A nanobody against a bacterial winged helix-turn-helix regulator: how side chains shape predicted binding

The residue to notice first at this site is an arginine, which sits beside a patch of leucines on the target's surface. A binder that settles here has to bury greasy side chains against the leucines while coping with the charges around them. The target is a winged helix-turn-helix transcriptional regulator from bacteria, a member of a family of DNA-binding proteins that control gene expression. The binder is a nanobody, a single antibody domain that makes contact mostly through three loops, CDR1, CDR2 and CDR3. Nobody measured binding here: the structures and the effects described are both the output of a structure prediction model.

Target sequence: MVEQSAHLDAVFHALSDPTRRAMLGHLAERERTIGELATPFRMTLAGASKHVRVLERAGLVTRMIRGRTHLCRLQAERLAEADAWLRHYERFWNNSLDILEDLLREDDRKETETKEG

Starting nanobody sequence: QVQLQESGGGLVQPGGSLRLSCAASGRTFSFNAMGWFRQAPGKGREFVASIIVIFDAIDYTDSVKGRFTISRDNAKNTMYLQMNNLKPEDTATYYCARGDSVLNPRRPENYDHWGQGTQVTVSS

Folding the sequences together gives this model.
């Protein structure tokens, strides 16, 4: 059994919202201020800041302060950790498809080959 | 190890259309940038389009905006590039690629897996 950690919980929570995923997409291209992140979604600075705090708690975003300007930067390391965790479960997904294939063959009135999708 | 295979290239007249496919063998997770690049003879690889599925993020180089559409079919583990209103300057070998991460998808140096390429030629 793979142990979950608190940072994985935070990452998956952060990724559960489509607006936060879209913000990360903008940050993948370049660093942006909170205002720049708010503009595409027509949200207030307060609303965008709330989303950024969730991303920061997850370790997906850090802030860089230059004078009075706060630049948000994507941190891909925690995202890579979540990806690696999901890859650990890939074998269970394949096994589930193997089981489904066996069940279909037991009911088989026609020959069918199934690939995992 | 991810293997990528492009198909769908060919010879087409100006104004024509082609759809390129990039089939992945093995699983590609939604946590990587996937991109299309092209290379004309004697030139470096040029960014065309990218997609990051987990972020619903799509980007295009300016010269193809409005003419090219990138998409992905997760069930088939296949990425597509629909190319409409093709022009002679689109002539190139087109490569699909998978990035190391989601970062800086316009930069070819951030991609660690490349297909073999498919030729697109736009000529009368």
């Amino acid at each position: 059994m793979v142990e979950q950690s608190a940072h994985l919980d935070a990452v998956f929570h952060a990724l559960s919202d489509p607006t936060r995923r879209a913000m990360l997409g903008h940050l993948a291209e370049r660093e942006r201020t909170i205002g720049e992140l708010a503009t595409p979604f027509r949200m207030t600075l307060a609303g965008a800041s709330k989303h950024v705090r969730v991303l920061e708690r997850a370790g997906l975003v850090t802030r860089m302060i230059r004078g009075r300007t706060h630049l948000c930067r994507l941190q891909a390391e925690r995202l890579a950790e979540a990806d690696a965790w999901l890859r650990h479960y890939e074998r269970f997904w394949n096994n589930s498809l193997d089981i489904l294939e066996d069940l279909l063959r037991e009911d088989d009135r026609k020959e069918t080959e199934t690939k995992e999708g | 190890q991810v293997q990528l295979q492009e198909s769908g290239g060919g010879l087409v007249q100006p104004g024509g259309s082609l759809r390129l496919s990039c089939a992945a063998s093995g699983r590609t997770f939604s946590f990587n940038a996937m991109g299309w690049f092209r290379q004309a003879p004697g030139k470096g690889r040029e960014f065309v389009a990218s997609i990051i599925v987990i972020f619903d993020a799509i980007d295009y180089t300016d010269s193809v905006k409005g003419r090219f559409t990138i998409s992905r079919d997760n069930a088939k583990n296949t990425m597509y590039l629909q190319m409409n209103n093709l022009k002679p300057e689109d002539t190139a070998t087109y490569y699909c690629a998978r990035g190391d991460s989601v970062l800086n998808p316009r930069r070819p140096e951030n991609y660690d897996h490349w297909g073999q390429g498919t030729q697109v030629t736009v000529s009368s």

Residues are numbered sequentially along each chain as shown, not by an antibody numbering scheme. The arginine is R21 of the target. Near it lie target residues L15, L24, L74 and L79, with G25, H26, A28 and E29 on one side and D83, L86, R87 and E90 on another.

In the starting model, binder F31 (CDR1) packed on target L15, L79, D83 and L86, and binder F55 (CDR2) covered R21, L24, G25 and L79. From CDR3, V102 sat on L79, L103 sat on L74 and A76, and the backbone of N104 hydrogen-bonded with the backbone of A28. Two spots looked less comfortable: binder D59 lay near target E29, and binder R98 lay near target R87, each a pair of like charges. This was the first baseline.

If we introduced R98->Y + P105->A, both in CDR3, what we would see was much looser predicted binding, so the baseline stayed. R98 had been close to the like-charged R87, and P105 had made only slight contact with A28. The model found no dependable placement for the mutant, so its new contacts cannot be read. Removing a positive charge from near R87 might have been expected to help; the old contacts do not explain the loss, and the pair cannot be split.

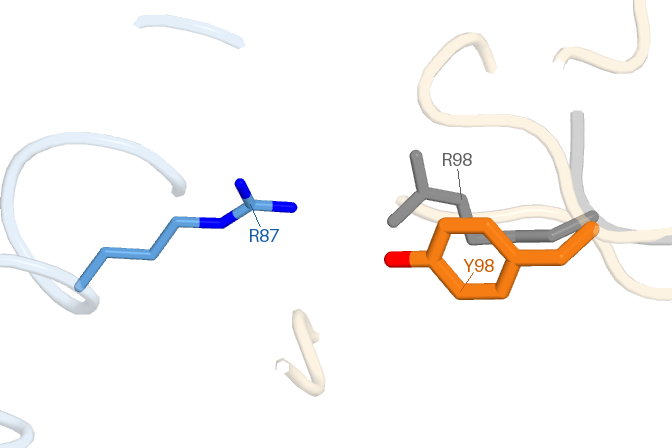
R98->Y laid onto the earlier design's pose, with the old side chain in gray, the new one in orange and target residue R87 in blue. These views use one predicted model apiece and draw its polar contacts as dashes; a bond that most other predictions lack is treated as absent in the text.

F55->Y, in CDR2, was expected to weaken binding by a large margin, and the baseline was kept. F55 had packed on target R21, L24, G25 and L79. Tyrosine is nearly the same shape but carries a polar hydroxyl, and the likely problem is that this group sits poorly against leucines. The model could not place the mutant reliably, so that remains an inference.

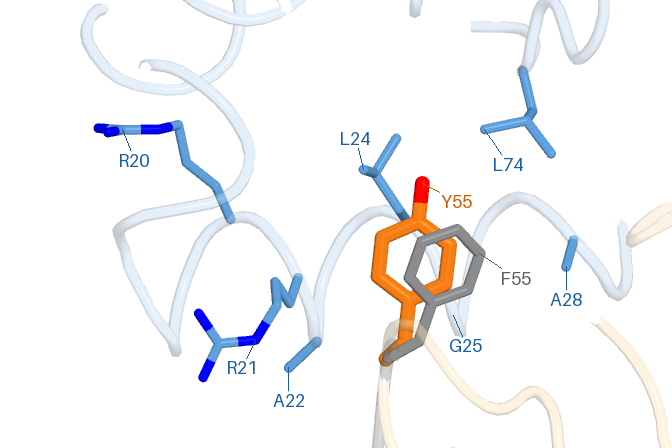
F55->Y laid onto the earlier design's pose, near target residues R21, L24, G25 and L74.

F29->L + F31->I, both in CDR1, vs. the baseline, on predicted binding: advantage to the baseline, which was retained. F29 had packed on target R87, while F31 had packed on L15, L79, D83 and L86. Both substitutions kept a greasy side chain but gave up an aromatic ring, and the smaller, non-aromatic groups probably covered less of the surface. No trustworthy arrangement emerged for the mutant, and the trial does not say which change mattered more.

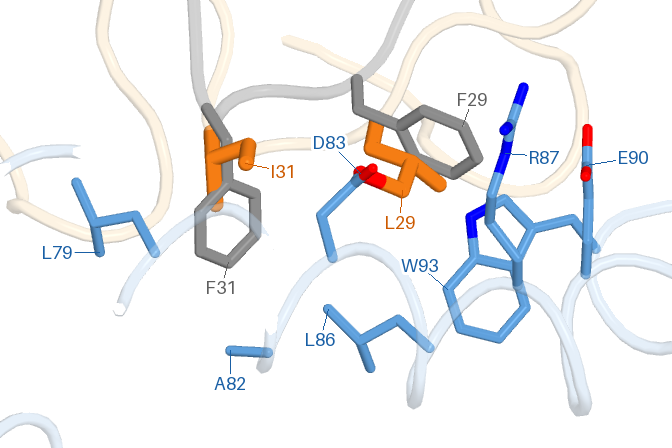
F29->L and F31->I in CDR1, near target residues L79, D83, L86 and R87.

The modeled complex suggested that F55->A + V102->I, versus the baseline, greatly loosened binding to the target, and neither change was carried forward. F55 had covered R21, L24, G25 and L79, and V102 in CDR3 had packed on L79. Alanine is far smaller than phenylalanine, so it probably left much of that surface uncovered. V102->I was the gentler change, one greasy side chain for a slightly larger one, but the mutant had no clear pose and the two effects were not separated.

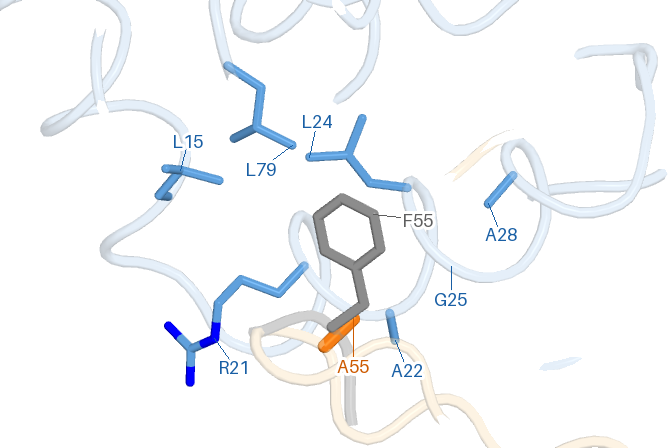
F55->A laid onto the earlier design's pose, near target residues R21, L24, G25 and L79.

N104->R, in CDR3 — call: predicted better, and R104 became part of the new baseline. The backbone hydrogen bond with target A28 was present before and after, so it does not account for the gain. The new side chain showed no steady contact of its own. Instead the whole pose shifted: T28 of the binder now packed on target L97, F31 reached L100 and F55 reached L74, while F55 gave up R21. The improvement may therefore come from the extra greasy contacts elsewhere.

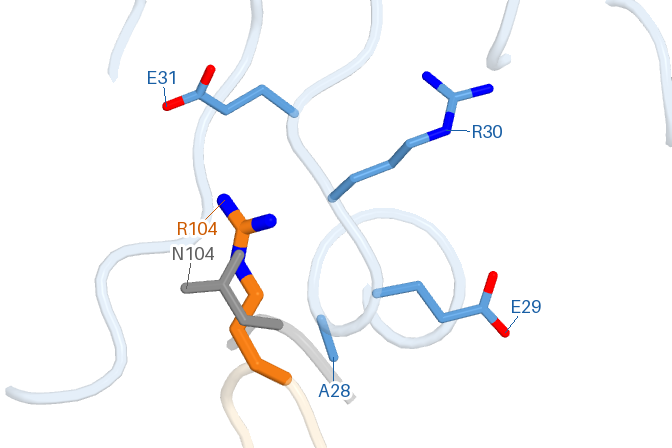
N104->R in CDR3, near target residues A28 and E29.

If we introduced R104->Y at that same position, what we would see was steady predicted binding, about level with the baseline, so R104 stayed. Tyrosine kept the backbone hydrogen bond with A28 and its side chain packed on target E29. The pose moved again: F55 recovered R21, but T28 lost L97 and F31 lost L100. Gains and losses seem to have roughly cancelled.

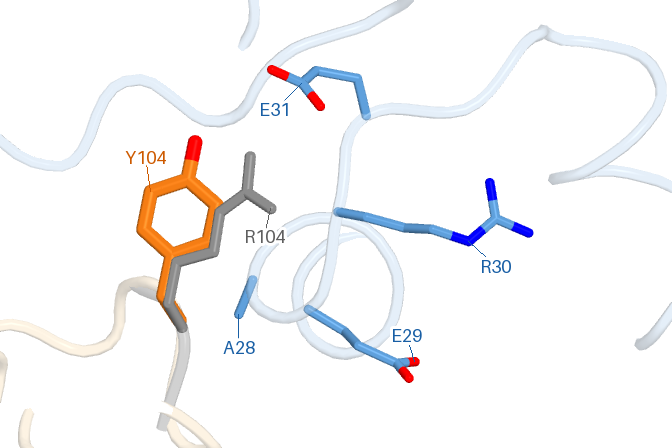
R104->Y in CDR3, near target residues A28 and E29.

L103->K, in CDR3, was expected to weaken binding severely, and the baseline held. In the baseline, L103 packed on target L74, one greasy side chain against another. Lysine brings a positive charge that would rather face water, which probably made it a poor partner for a leucine. The model offered no firm position for the mutant.

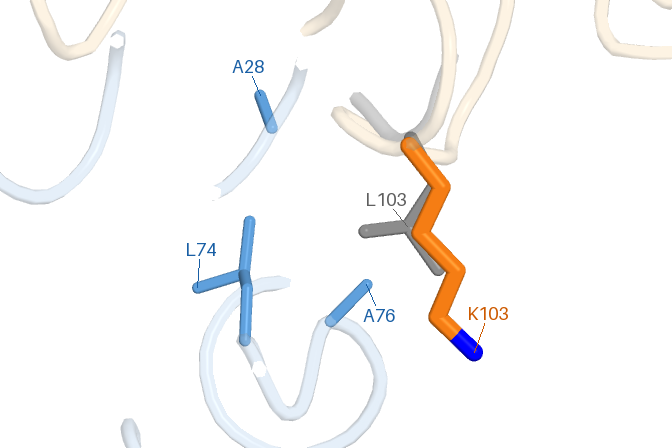
L103->K laid onto the earlier design's pose, near target residues A28, L74 and A76.

T28->S + L103->R vs. the baseline, on predicted binding: large advantage to the baseline, which stayed in place. T28 in CDR1 had packed on target L97, and L103 on L74. Serine is a little smaller and less greasy than threonine, while arginine, like lysine, sets a charge against a leucine. The result resembles that of L103->K alone, which points toward position 103, though this pair does not prove it. The mutant's own contacts could not be resolved.

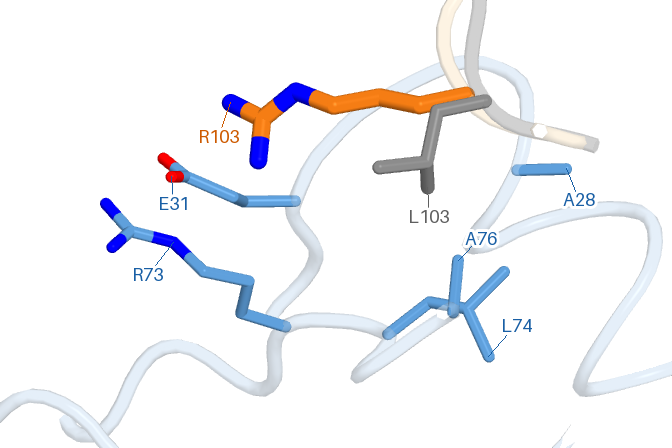
L103->R laid onto the earlier design's pose, near target residues A28, L74 and A76.

The modeled complex suggested that I54->T, in CDR2, versus the baseline, greatly loosened binding to the target, so I54 remained. I54 had packed on target L15. Threonine is smaller and carries a hydroxyl, so it was probably a weaker match for that leucine. Again the model did not commit to a pose.

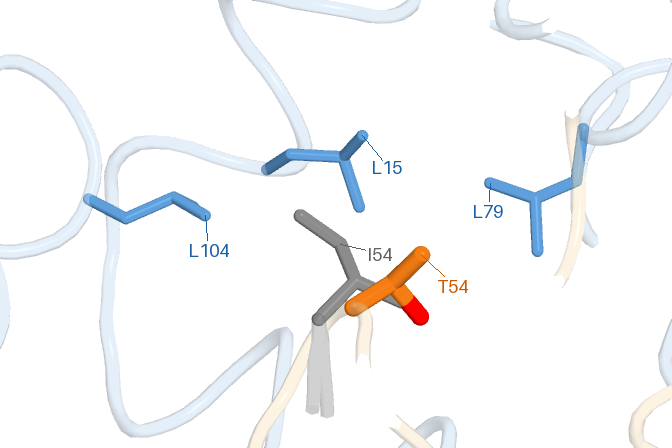
I54->T laid onto the earlier design's pose, near target residues L15 and L79.

F31->Y + D56->L — call: predicted much worse, with the baseline unchanged. F31 in CDR1 had packed on target L79, A82, D83, L86 and L100, and D56 in CDR2 had formed a salt bridge with R21. Leucine has no charge with which to replace that salt bridge, and tyrosine adds a polar group to a largely greasy contact. Either could have hurt; the trial does not separate them, and the mutant's placement was uncertain.

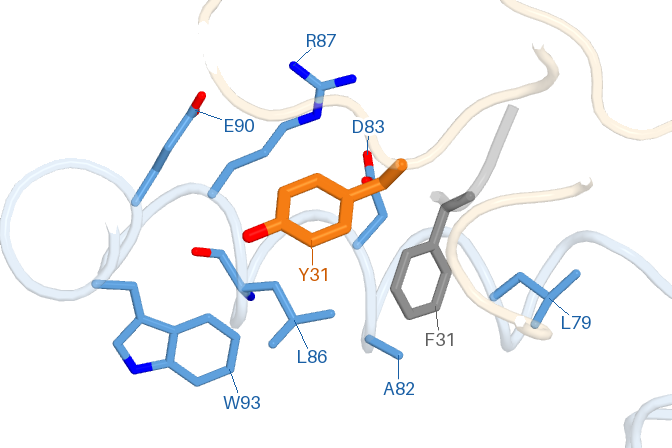
F31->Y in CDR1, near target residues L79, A82, D83 and L86.

If we introduced A57->Y, in CDR2, what we would see was tighter predicted binding, and Y57 joined the baseline. A57 had only grazed target G25. Tyrosine packed on G25, H26 and E29 and hydrogen-bonded to H26 and E29. The pose shifted too, with F55 regaining R21 while T28 lost L97 and F31 lost L100. The likely reason for the gain is that a large aromatic side chain with a polar end could use both the surface and the polar groups there.

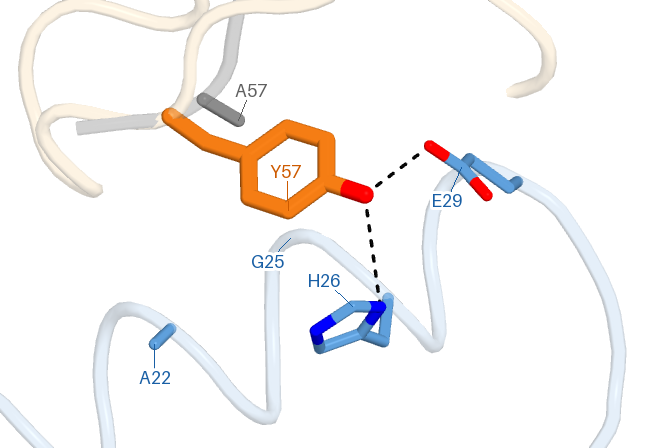
A57->Y in CDR2, near target residues G25, H26 and E29.

I54->V + R104->G was expected to improve binding, and both substitutions were carried forward. At position 54, one greasy side chain replaced another, and contact stayed light: R21 before, L15 and R21 after. At position 104, the arginine side chain had hydrogen-bonded to the backbone of A28 and packed on E29. Glycine gave up both but kept the backbone hydrogen bond with A28, and the neighboring P105 now packed on A28. Removing a bulky side chain may have given P105 room, though the gain belongs to the pair.

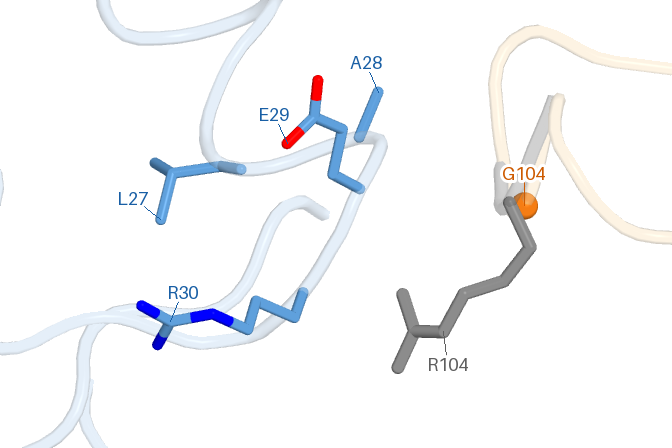
R104->G in CDR3, near target residues A28 and E29.

Y57->S + G104->R vs. the baseline, on predicted binding: large advantage to the baseline, which was kept. S57 merely brushed G25, losing the tyrosine's packing on H26 and E29 and its hydrogen bonds to both. R104 kept the backbone hydrogen bond with A28. The pose shifted, and F55 lost L15 while P105 lost A28. Serine is probably too small to do the tyrosine's work, but the arginine came with it, so the blame cannot be assigned with certainty.

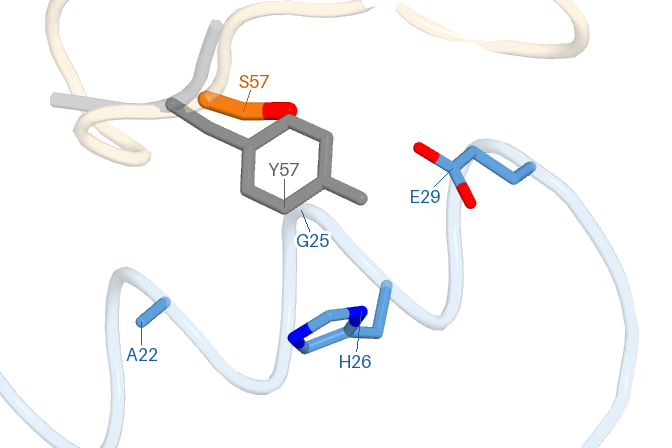
Y57->S in CDR2, near target residues G25, H26 and E29.

The modeled complex suggested that R27->L + D59->G, versus the baseline, tightened binding to the target, and both became part of the new baseline. R27 in CDR1 had a salt bridge with target D83 but also lay against the like-charged R87; L27 made only light contact with R87. D59 in CDR2 had sat near E29, negative beside negative, and G59 made no steady contact. Binder R106 now packed on E29 and formed a salt bridge with it, although Y57 lost its hydrogen bond to H26. Relief from like charges is a plausible reason, but the two changes were not tested apart.

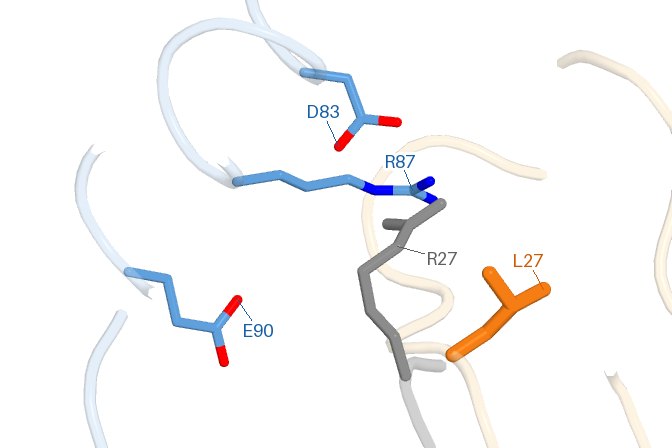
R27->L in CDR1, near target residues D83 and R87.

Y57->N — call: predicted much worse, so Y57 stayed. The tyrosine had packed on G25, H26 and E29 and hydrogen-bonded to E29; asparagine packed only on G25. Contacts also disappeared elsewhere: F55 from L15, P105 from A28, and the packing of R106 on E29. Asparagine is polar but small and lacks the aromatic ring, which probably explains why it could not stand in.

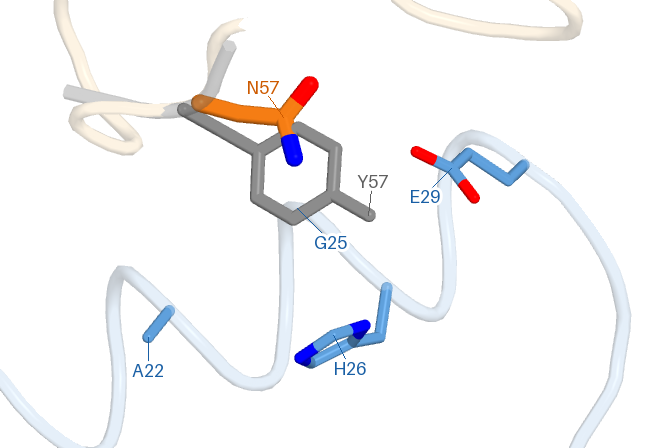
Y57->N in CDR2, near target residues G25, H26 and E29.

If we introduced F55->L + V102->L, what we would see was looser predicted binding, and the baseline stood. F55 had packed on L15, R21, L24, L74 and L79, whereas L55 kept only R21 and L24. L102 held the same two partners as V102, L74 and L79. The contacts therefore point to the smaller, non-aromatic side chain at 55, without proving it.

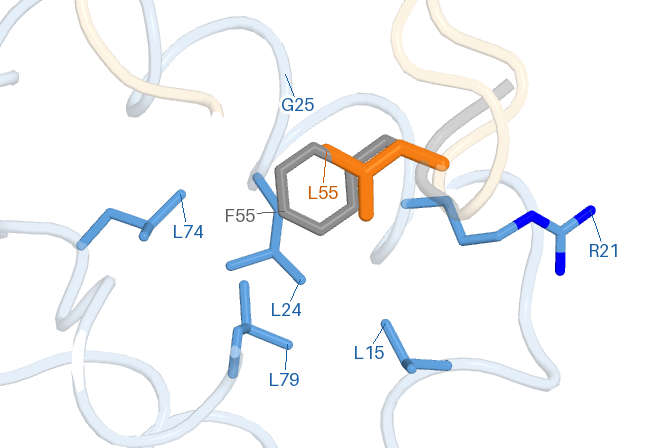
F55->L in CDR2, near target residues L15, R21, L24, L74 and L79.

The overall best was thus the baseline carrying R27->L, I54->V, A57->Y, D59->G and N104->G relative to the start, with binding predicted to be far better than that of the starting design.

Best design sequence: QVQLQESGGGLVQPGGSLRLSCAASGLTFSFNAMGWFRQAPGKGREFVASIIVVFDYIGYTDSVKGRFTISRDNAKNTMYLQMNNLKPEDTATYYCARGDSVLGPRRPENYDHWGQGTQVTVSS

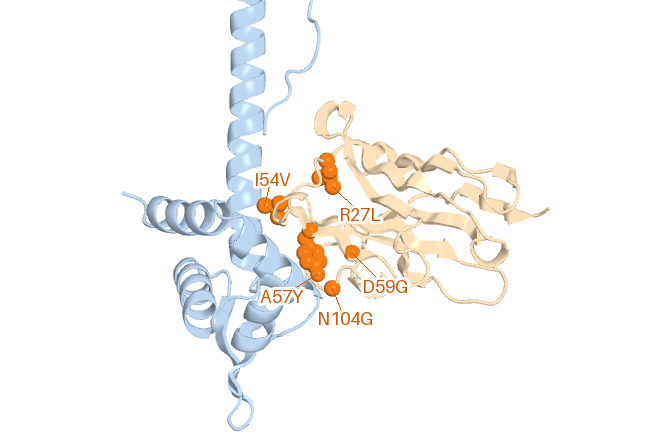
The whole final complex, with the target in pale blue, the nanobody in pale orange and the side chains that differ from the start as orange spheres.

What does this target want from a binder? The predictions favor a greasy core with an aromatic center. Position 55 favored phenylalanine: tyrosine alone was predicted to cost a great deal, and alanine and leucine also lost, though each came with a change at 102. Position 31 also seems to favor phenylalanine, against L79, D83 and L86, but its replacements were only tried in pairs. Position 103 favored leucine against L74 and A76, and a positive charge there is best avoided. V102 supports the same patch, though its own preference was never isolated. Position 54 favored a greasy side chain over threonine.

Beside that core, position 57 favored tyrosine, which packs on G25, H26 and E29 and hydrogen-bonds to E29; the small side chains tried there did worse, serine only in a pair. At 104, the backbone hydrogen bond with A28 survived every side chain tried, so that contact does not depend on the side chain. Glycine belongs to the best design, but its benefit was not separated from that of I54->V. Near E29, the predictions favor a positive partner such as R106 and suggest avoiding a negative one, while near R87 they hint at keeping extra positive charge away from position 27. That last rule is not general: R98 still sits near R87 in the best design, and the one attempt to replace it, made together with P105->A, was predicted to do much worse.